The target was a DUF6916 domain-containing protein from an unclassified Brevundimonas.

Target sequence: MSVESPPMLLQAYHFTPFAGRQWLVDTQPKAITIQLDEVENLRGGMPGGRDPFVLIFSTPWDTLLVEGHYLMRPGQDAEAVSIHLIPTQTAPGPRRKYHAVFN

Starting nanobody, numbered sequentially along the chain: EVQLVESGGGLVQPGGSLRLSCTTSTSISSLNFMGWYRQAPGKQRELVASITSSGITNYADSMKGRFTISRDNARNTVFLEMNNLTTEDTAVYYCNAGRFSGTLYVYDYWGQGTQVTVSS

Predicted complex (target, then binder):
Amino acid sequence: MSVESPPMLLQAYHFTPFAGRQWLVDTQPKAITIQLDEVENLRGGMPGGRDPFVLIFSTPWDTLLVEGHYLMRPGQDAEAVSIHLIPTQTAPGPRRKYHAVFN
Amino acid sequence: EVQLVESGGGLVQPGGSLRLSCTTSTSISSLNFMGWYRQAPGKQRELVASITSSGITNYADSMKGRFTISRDNARNTVFLEMNNLTTEDTAVYYCNAGRFSGTLYVYDYWGQGTQVTVSS
């Protein structure tokens, strides 16, 4: 028996297959590469709501993305997902970090 | 609509092996990820293994070295080879697949599950 499945809100487990892998960000004039470093589950979600989680991304230090919504894809021909990236600590280091929070 | 059909479950003795199959009604290259989850009675559903459209695999730590996920694009099938099974591997195994929608939503598909029972 086939069962039609409606779309659901993104959950942490939808990103786990891509942990440690590079994603493409639809930026102008050309796309850039960003790495998904970690999928972190959070505590304190609303009853009946989505369990909250954070995606932690990074770029090389010489690449800076400002806060914004980006179309990101886990491969060149993959479907995109819209992700709100928020740059975190800007102290010099090997890579720039960004958080995407899903409540 | 994408349909996932699992097969290959059954009763096996400890130390034995099983191969699970998950066949899809669509090209598996059009799905961003596929994988296997399992749920034992009274426990939460847990990841066993996943594979992306590009062939990148991911395994839960306790499964590494015993289980292997693979895909056959021509047959629209993902496999889970399970070796050195123990009674702790007894569970219903579910095939999962997903495709991002370009929004905060995802098309998330689940099979009906196949029982694996490891018992002497």

All structures and outcomes were computed predictions, and nothing was measured in a laboratory.

## Design 1: I56Q

I56Q replaced a CDR2 isoleucine that lay against target R21. The design was predicted to bind better than the starting nanobody and became the incumbent. Q56 kept that contact and added a hydrogen bond to R21. Its amide can accept a bond from arginine, which isoleucine cannot do, and this probably accounted for the gain.

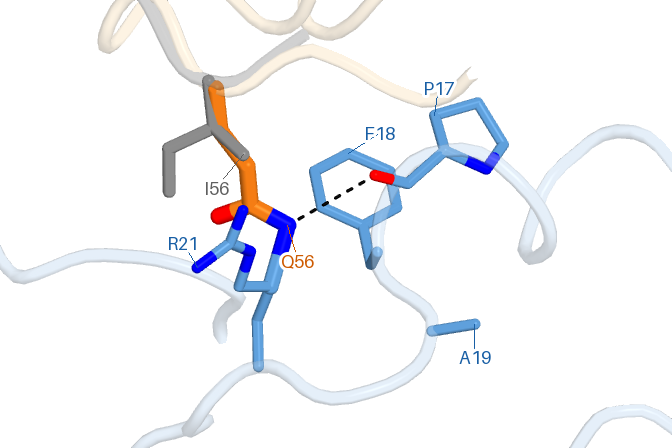
I56Q near target P17, F18, A19 and R21, with the old side chain in gray, the new one in orange and target residues in blue. Each close-up shows one of several predicted models, with close polar atoms joined by dashes; some don't hold up in repeat predictions, and the text doesn't count them.

## Design 2: F33V and Q56D

F33V shrank a CDR1 residue touching target H14, P17 and F18, while Q56D replaced the hydrogen-bond partner of R21. The pair was predicted to be harmless but no improvement, and the incumbent stayed. V33 reached only P17 and F18, and D56 formed a salt bridge with R21. Binder N32 gained a hydrogen bond to the target backbone and binder N58 lost one, so gains and losses may have cancelled.

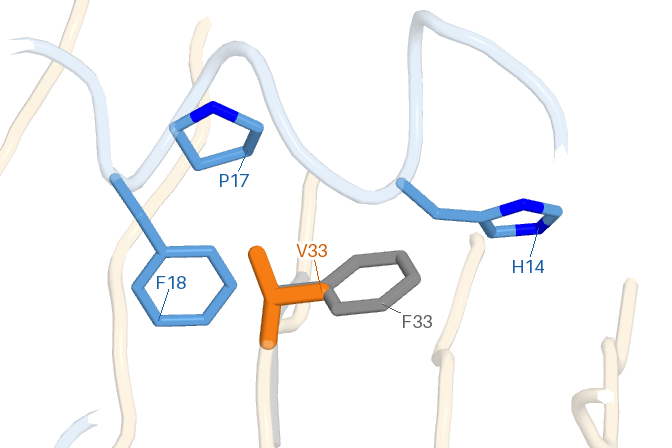
F33V beside target H14, P17 and F18.

## Design 3: N32V and Q56L

N32V altered a CDR1 residue that only grazed target F18, P74, A78 and E79, and Q56L removed the amide bonded to R21. Together they were predicted to weaken binding and were dropped. V32 rested against F18, and binder R99 gained a salt bridge with E79, but L56 met R21 without a hydrogen bond. That loss fitted a preference for polarity at position 56, although N32V could also have contributed.

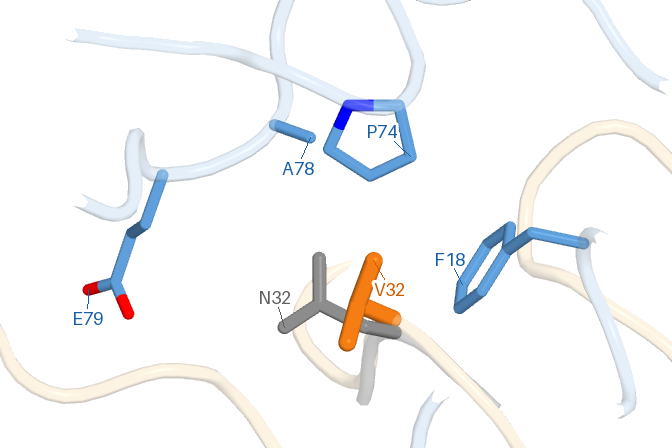
N32V among target F18, P74, A78 and E79.

## Design 4: D108W

D108W replaced a CDR3 aspartate that contacted target M8 and hydrogen-bonded to Y13 and H14. The change was predicted to destabilize the complex severely and was rejected. W108 touched M8 and made a backbone hydrogen bond with S5, but no longer engaged Y13 or H14. Binder F33 and S50 also lost target P17. The bulky indole appeared to disturb the fit along the target's helix.

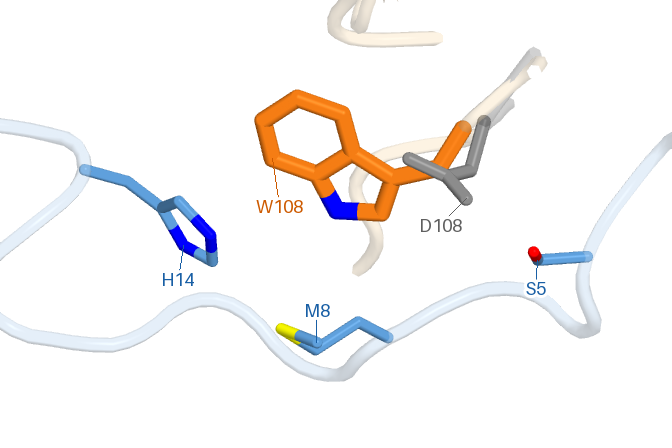
D108W near target S5, M8 and H14, with the old binder laid onto the new pose.

## Design 5: F33L and Y107W

F33L changed the ring lying against target H14, P17 and F18, and Y107W enlarged a CDR3 residue resting on P7. This design was predicted to bind far worse, leaving the incumbent in place. The binder could not be positioned reliably, so there were no contacts to explain the loss or assign it to either change.

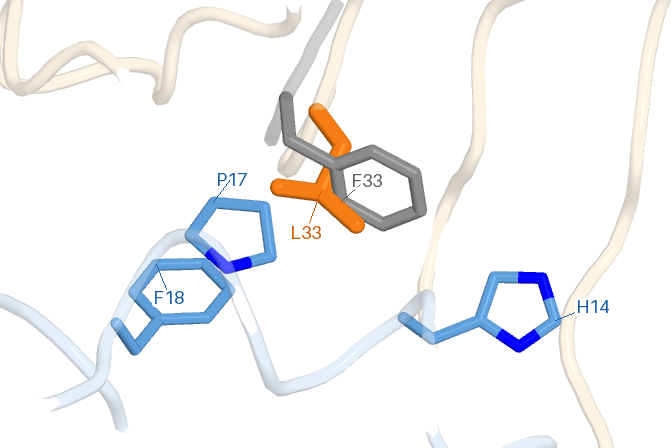
F33L with target H14, P17 and F18.

## Design 6: F33A and S54G

F33A removed the ring that met target H14, P17 and F18, while S54G altered a CDR2 residue with no consistent target contact. The combination was predicted to boost binding and became the incumbent. A33 still touched P17 and F18, and G54 remained free of the target. Binder N32 bonded to the E79 backbone and binder F100 added contacts with F15 and A80, although binder L104 lost its backbone bond to L10. Less bulk at position 33 may have let the loops settle, but neither change was tested alone.

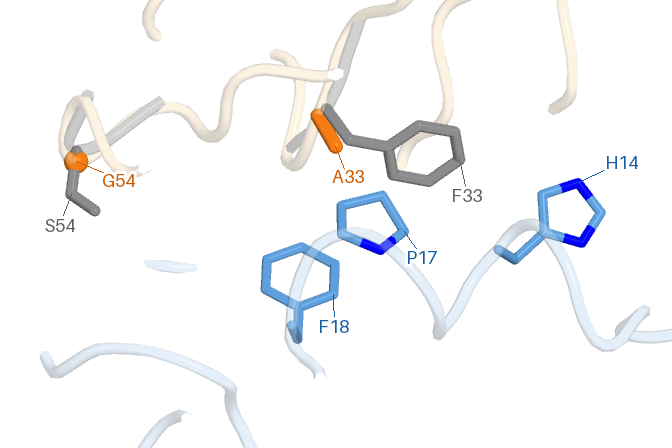
F33A and S54G, shown with target H14, P17 and F18.

## Design 7: N32W and Y107S

N32W replaced the asparagine now bonded to the backbone of target E79, and Y107S removed the ring resting on P7. A large loss of binding was predicted, and neither change was kept. No dependable arrangement of the complex emerged. Both designs that altered Y107 had this result, suggesting that the tyrosine mattered, though each carried another change.

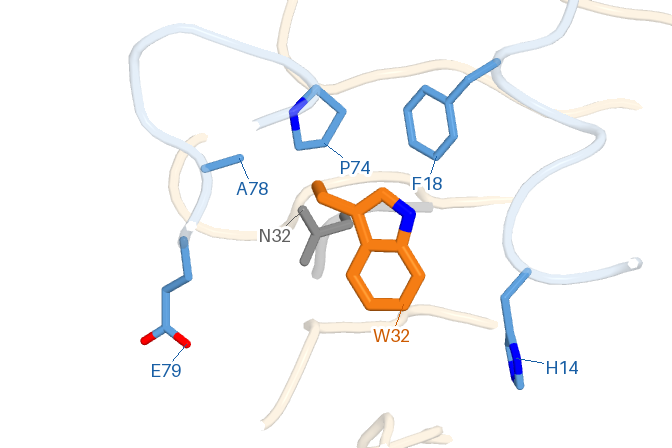
N32W near target H14, F18, P74, A78 and E79.

## Design 8: Y105G and D108S

Y105G removed a CDR3 side chain spanning target P7, M8 and L9, and D108S shortened the residue contacting M8, Y13 and H14. Binding was predicted to be essentially unchanged, so the incumbent stood. G105 barely reached the target, while S108 kept the M8 contact and the Y13 hydrogen bond but lost H14. In this pairing, the Y105 ring seemed dispensable and a small polar residue sufficient at position 108.

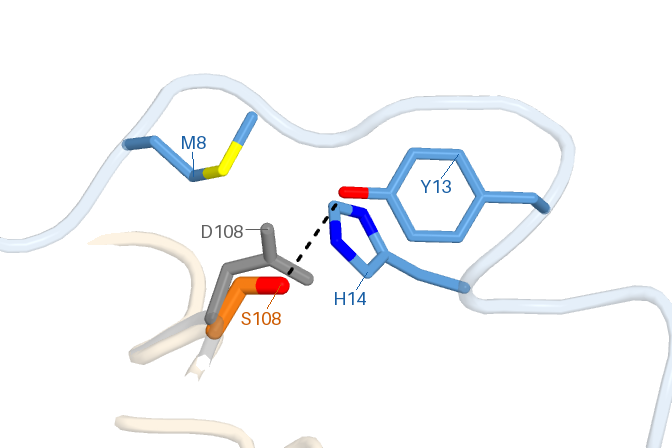
D108S beside target M8, Y13 and H14.

## Design 9: S101R

S101R put a long, charged side chain at a CDR3 position that only brushed target A80. It was predicted to be very harmful and was discarded. R101 made no more contact than serine had. Binder G102 and T103 lost their backbone bonds to A80 and S82, while G102 bonded to S82 instead and binder L104 to L10. The loop's pairing with the target had shifted, which may explain the loss.

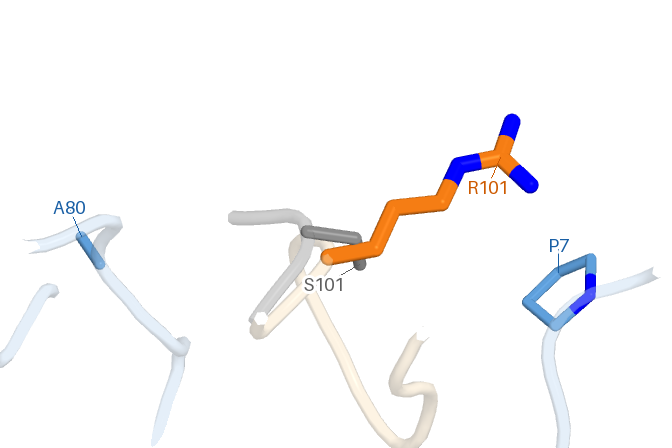
S101R near target P7 and A80.

## Design 10: T103L and Y105H

T103L changed a CDR3 residue whose backbone bonded to target S82, and Y105H placed a smaller ring where tyrosine covered P7, M8 and L9. The design was predicted to bind worse and was not retained. L103 kept the backbone bond and reached L71, while H105 preserved the tyrosine's contacts. Binder F100 lost A80, but so did it in the harmless design 8, leaving the decline unexplained.

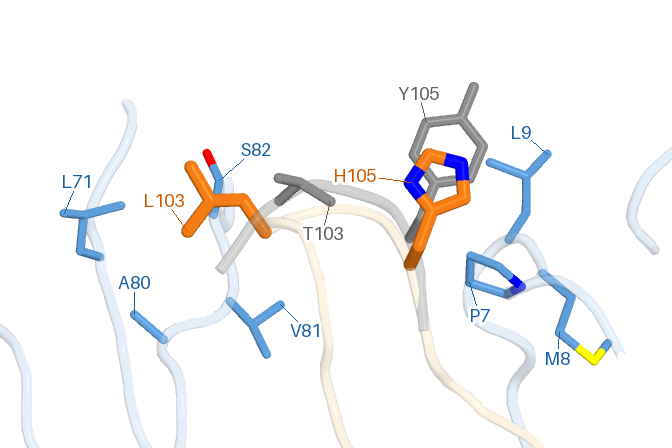
Y105H and T103L with target P7, M8, L9, L71 and S82.

## Design 11: T103E and Y109F

T103E added a charge to the residue paired with target S82, while Y109F removed a CDR3 hydroxyl bonded to E4. These changes were predicted to diminish binding and were set aside. E103 retained the backbone bond, and F109 touched S5 in place of E4. The missing hydrogen bond may have mattered, as may the loss of threonine, whose branched side chain favors an extended backbone.

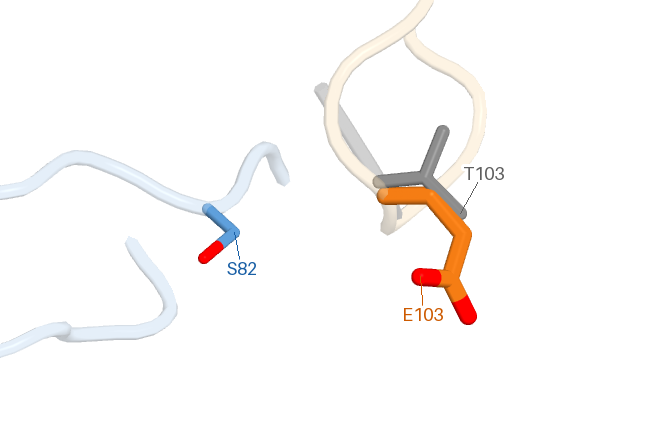
T103E beside target S82.

## Design 12: D108W

D108W was tried again, now alongside A33 and G54, replacing the aspartate that touched target M8 and bonded to Y13 and H14. Once more it was predicted to weaken binding greatly, and the incumbent remained. W108 contacted all three residues but formed neither hydrogen bond, and binder F100 and G102 lost their hold on A80. Since serine had been tolerated, excess bulk and lost hydrogen bonding were likelier causes than lost charge.

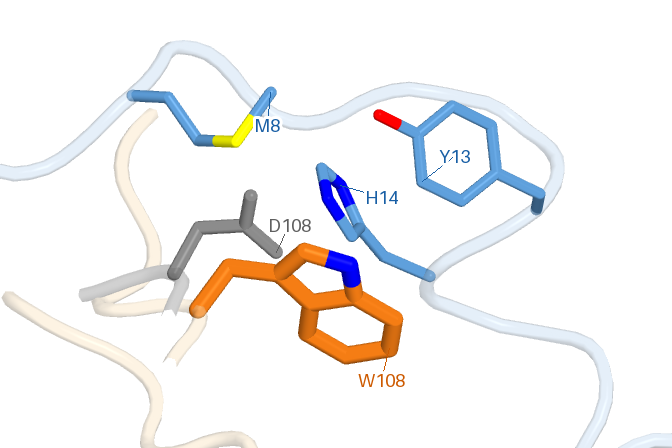
D108W with target M8, Y13 and H14.

## Design 13: F100M and L104V

F100M replaced the CDR3 ring surrounded by target L10, F15, F18, W23, P74 and V81 and also touching E79 and A80. L104V shortened a residue lying against S82. The pair was predicted to destabilize the complex strongly and was rejected. The modelled placement was too uncertain to show contacts. Flexible methionine may have filled the hydrophobic pocket poorly, although its effect could not be separated from that of L104V.

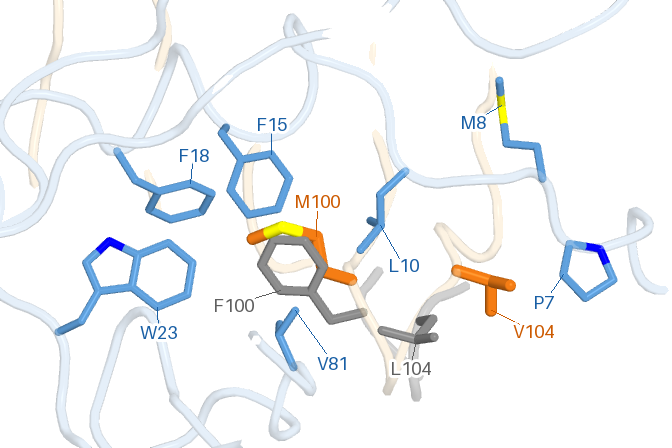
F100M and L104V with target L10, F15, F18, W23 and V81.

## Design 14: G98I and L104F

G98I added a side chain at a CDR3 position with no lasting target contact, and L104F enlarged the residue touching target S82. The design was predicted to strengthen binding and became the incumbent. I98 lay against H14 and F18, while F104 reached H69 as well as S82. Binder N32 and S53 both gained hydrogen bonds to target D77. Isoleucine plausibly filled vacant space beside the helix, though both changes added contacts.

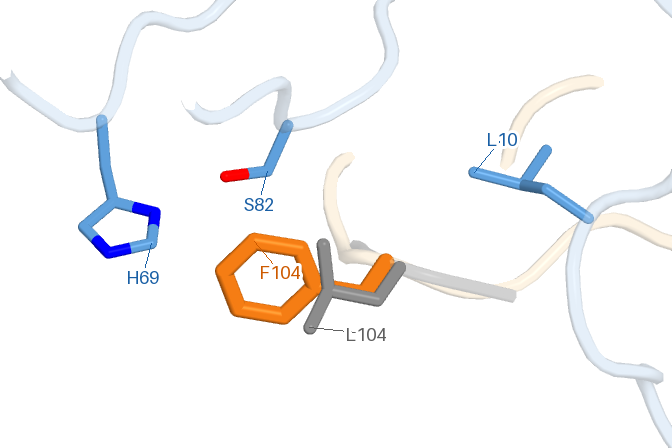
L104F near target L10, H69 and S82.

## Design 15: N32W

N32W, this time alone, replaced an asparagine that touched target F18 and bonded to D77 and the E79 backbone. It was predicted to be harmful and was dropped. The binder shifted, and W32 contacted L10, F15, F18, W23, P74 and V81 while keeping the E79 bond. Binder N32 and S53 had anchored D77, and both bonds disappeared, although binder S29 formed a new one. Tryptophan had apparently intruded on the pocket used by F100, so its many contacts brought no net benefit.

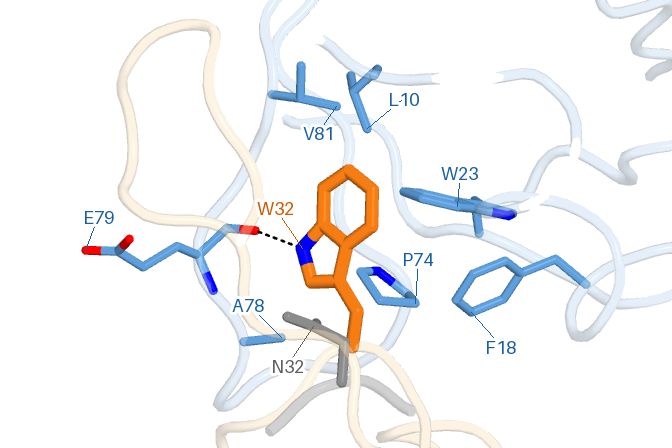
N32W among target L10, F18, W23, P74, E79 and V81.

## Design 16: F104I

F104I removed the ring lying against target H69 and S82. The change was predicted to be neutral for binding and was not adopted. I104 only skimmed M8, L9, L10 and S82. The ring's contacts therefore seemed to matter little, pointing to G98I as the likelier source of the gain in design 14.

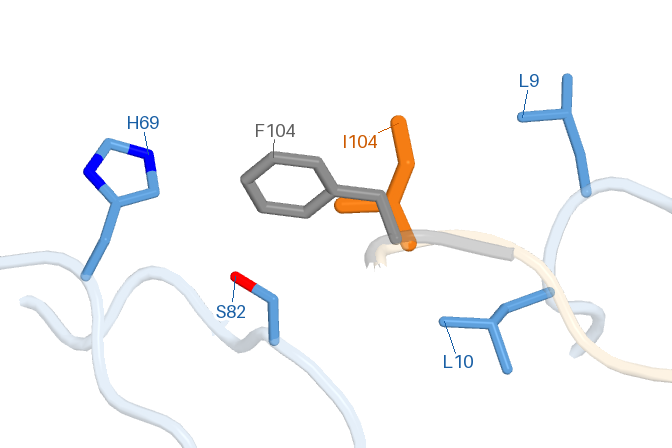
F104I near target L9, L10, H69 and S82.

## Design 17: S101G

S101G removed a side chain that had only marginal contact with target A80. The design was predicted to bind much worse, and the incumbent was kept. G101 had no stable target contact, and the hydrogen bonds from binder N32 and S53 to the D77–E79 loop disappeared. Because arginine had also been damaging here, serine probably helped to shape CDR3, a role its direct contacts did not reveal.

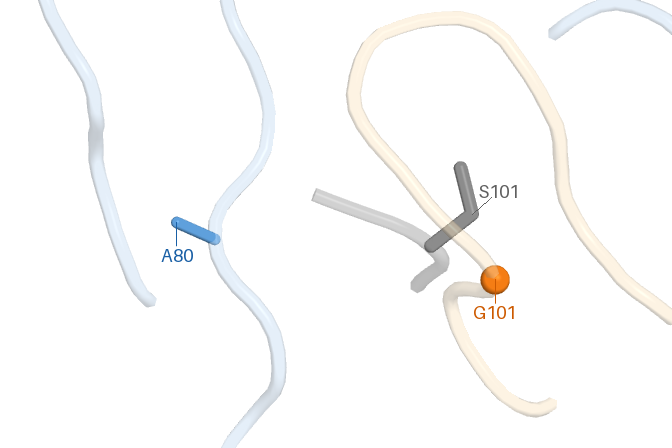
S101G beside target A80.

## Overall result

Design 14 was the best overall. It carried F33A, S54G, I56Q, G98I and L104F and was predicted to bind far better than the starting nanobody, with a confidently modelled interface.

Final sequence: EVQLVESGGGLVQPGGSLRLSCTTSTSISSLNAMGWYRQAPGKQRELVASITSGGQTNYADSMKGRFTISRDNARNTVFLEMNNLTTEDTAVYYCNAIRFSGTFYVYDYWGQGTQVTVSS

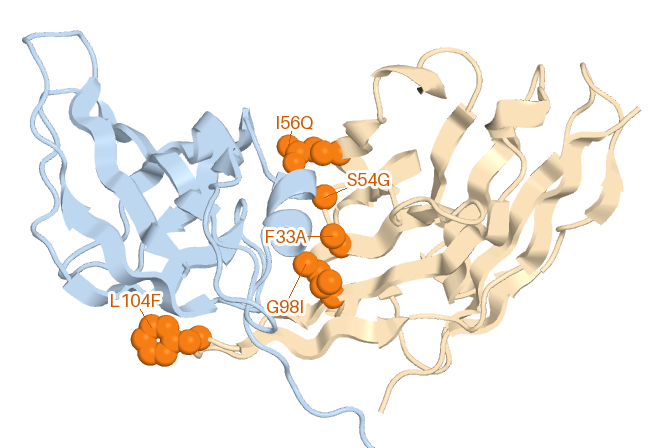
The final complex, with the target in pale blue, the binder in pale orange and side chains that differ from the start as orange spheres.

The predictions favored an interface centered on CDR3. Binder F100 placed an aromatic ring among target L10, F18, W23, P74 and V81, and the branched, hydrophobic I98 covered H14 and F18. Backbone hydrogen bonds joined binder G102, T103 and V106 to target A80, S82 and M8. Serine was favored at position 101, and no design replacing T103 or Y107 matched its incumbent. Side chains at 104 and 105 appeared less critical.

Around this core, the predictions favored small or polar binder residues: asparagine at 32 for the target's D77–E79 loop, alanine at 33 against P17 and F18, glutamine at 56 beside R21, and aspartate or possibly serine at 108 for Y13. They disfavored tryptophan at 32 or 108 and arginine or glycine at 101. Added bulk appeared useful where it filled empty space, and costly where it displaced hydrogen bonds or disturbed the loops.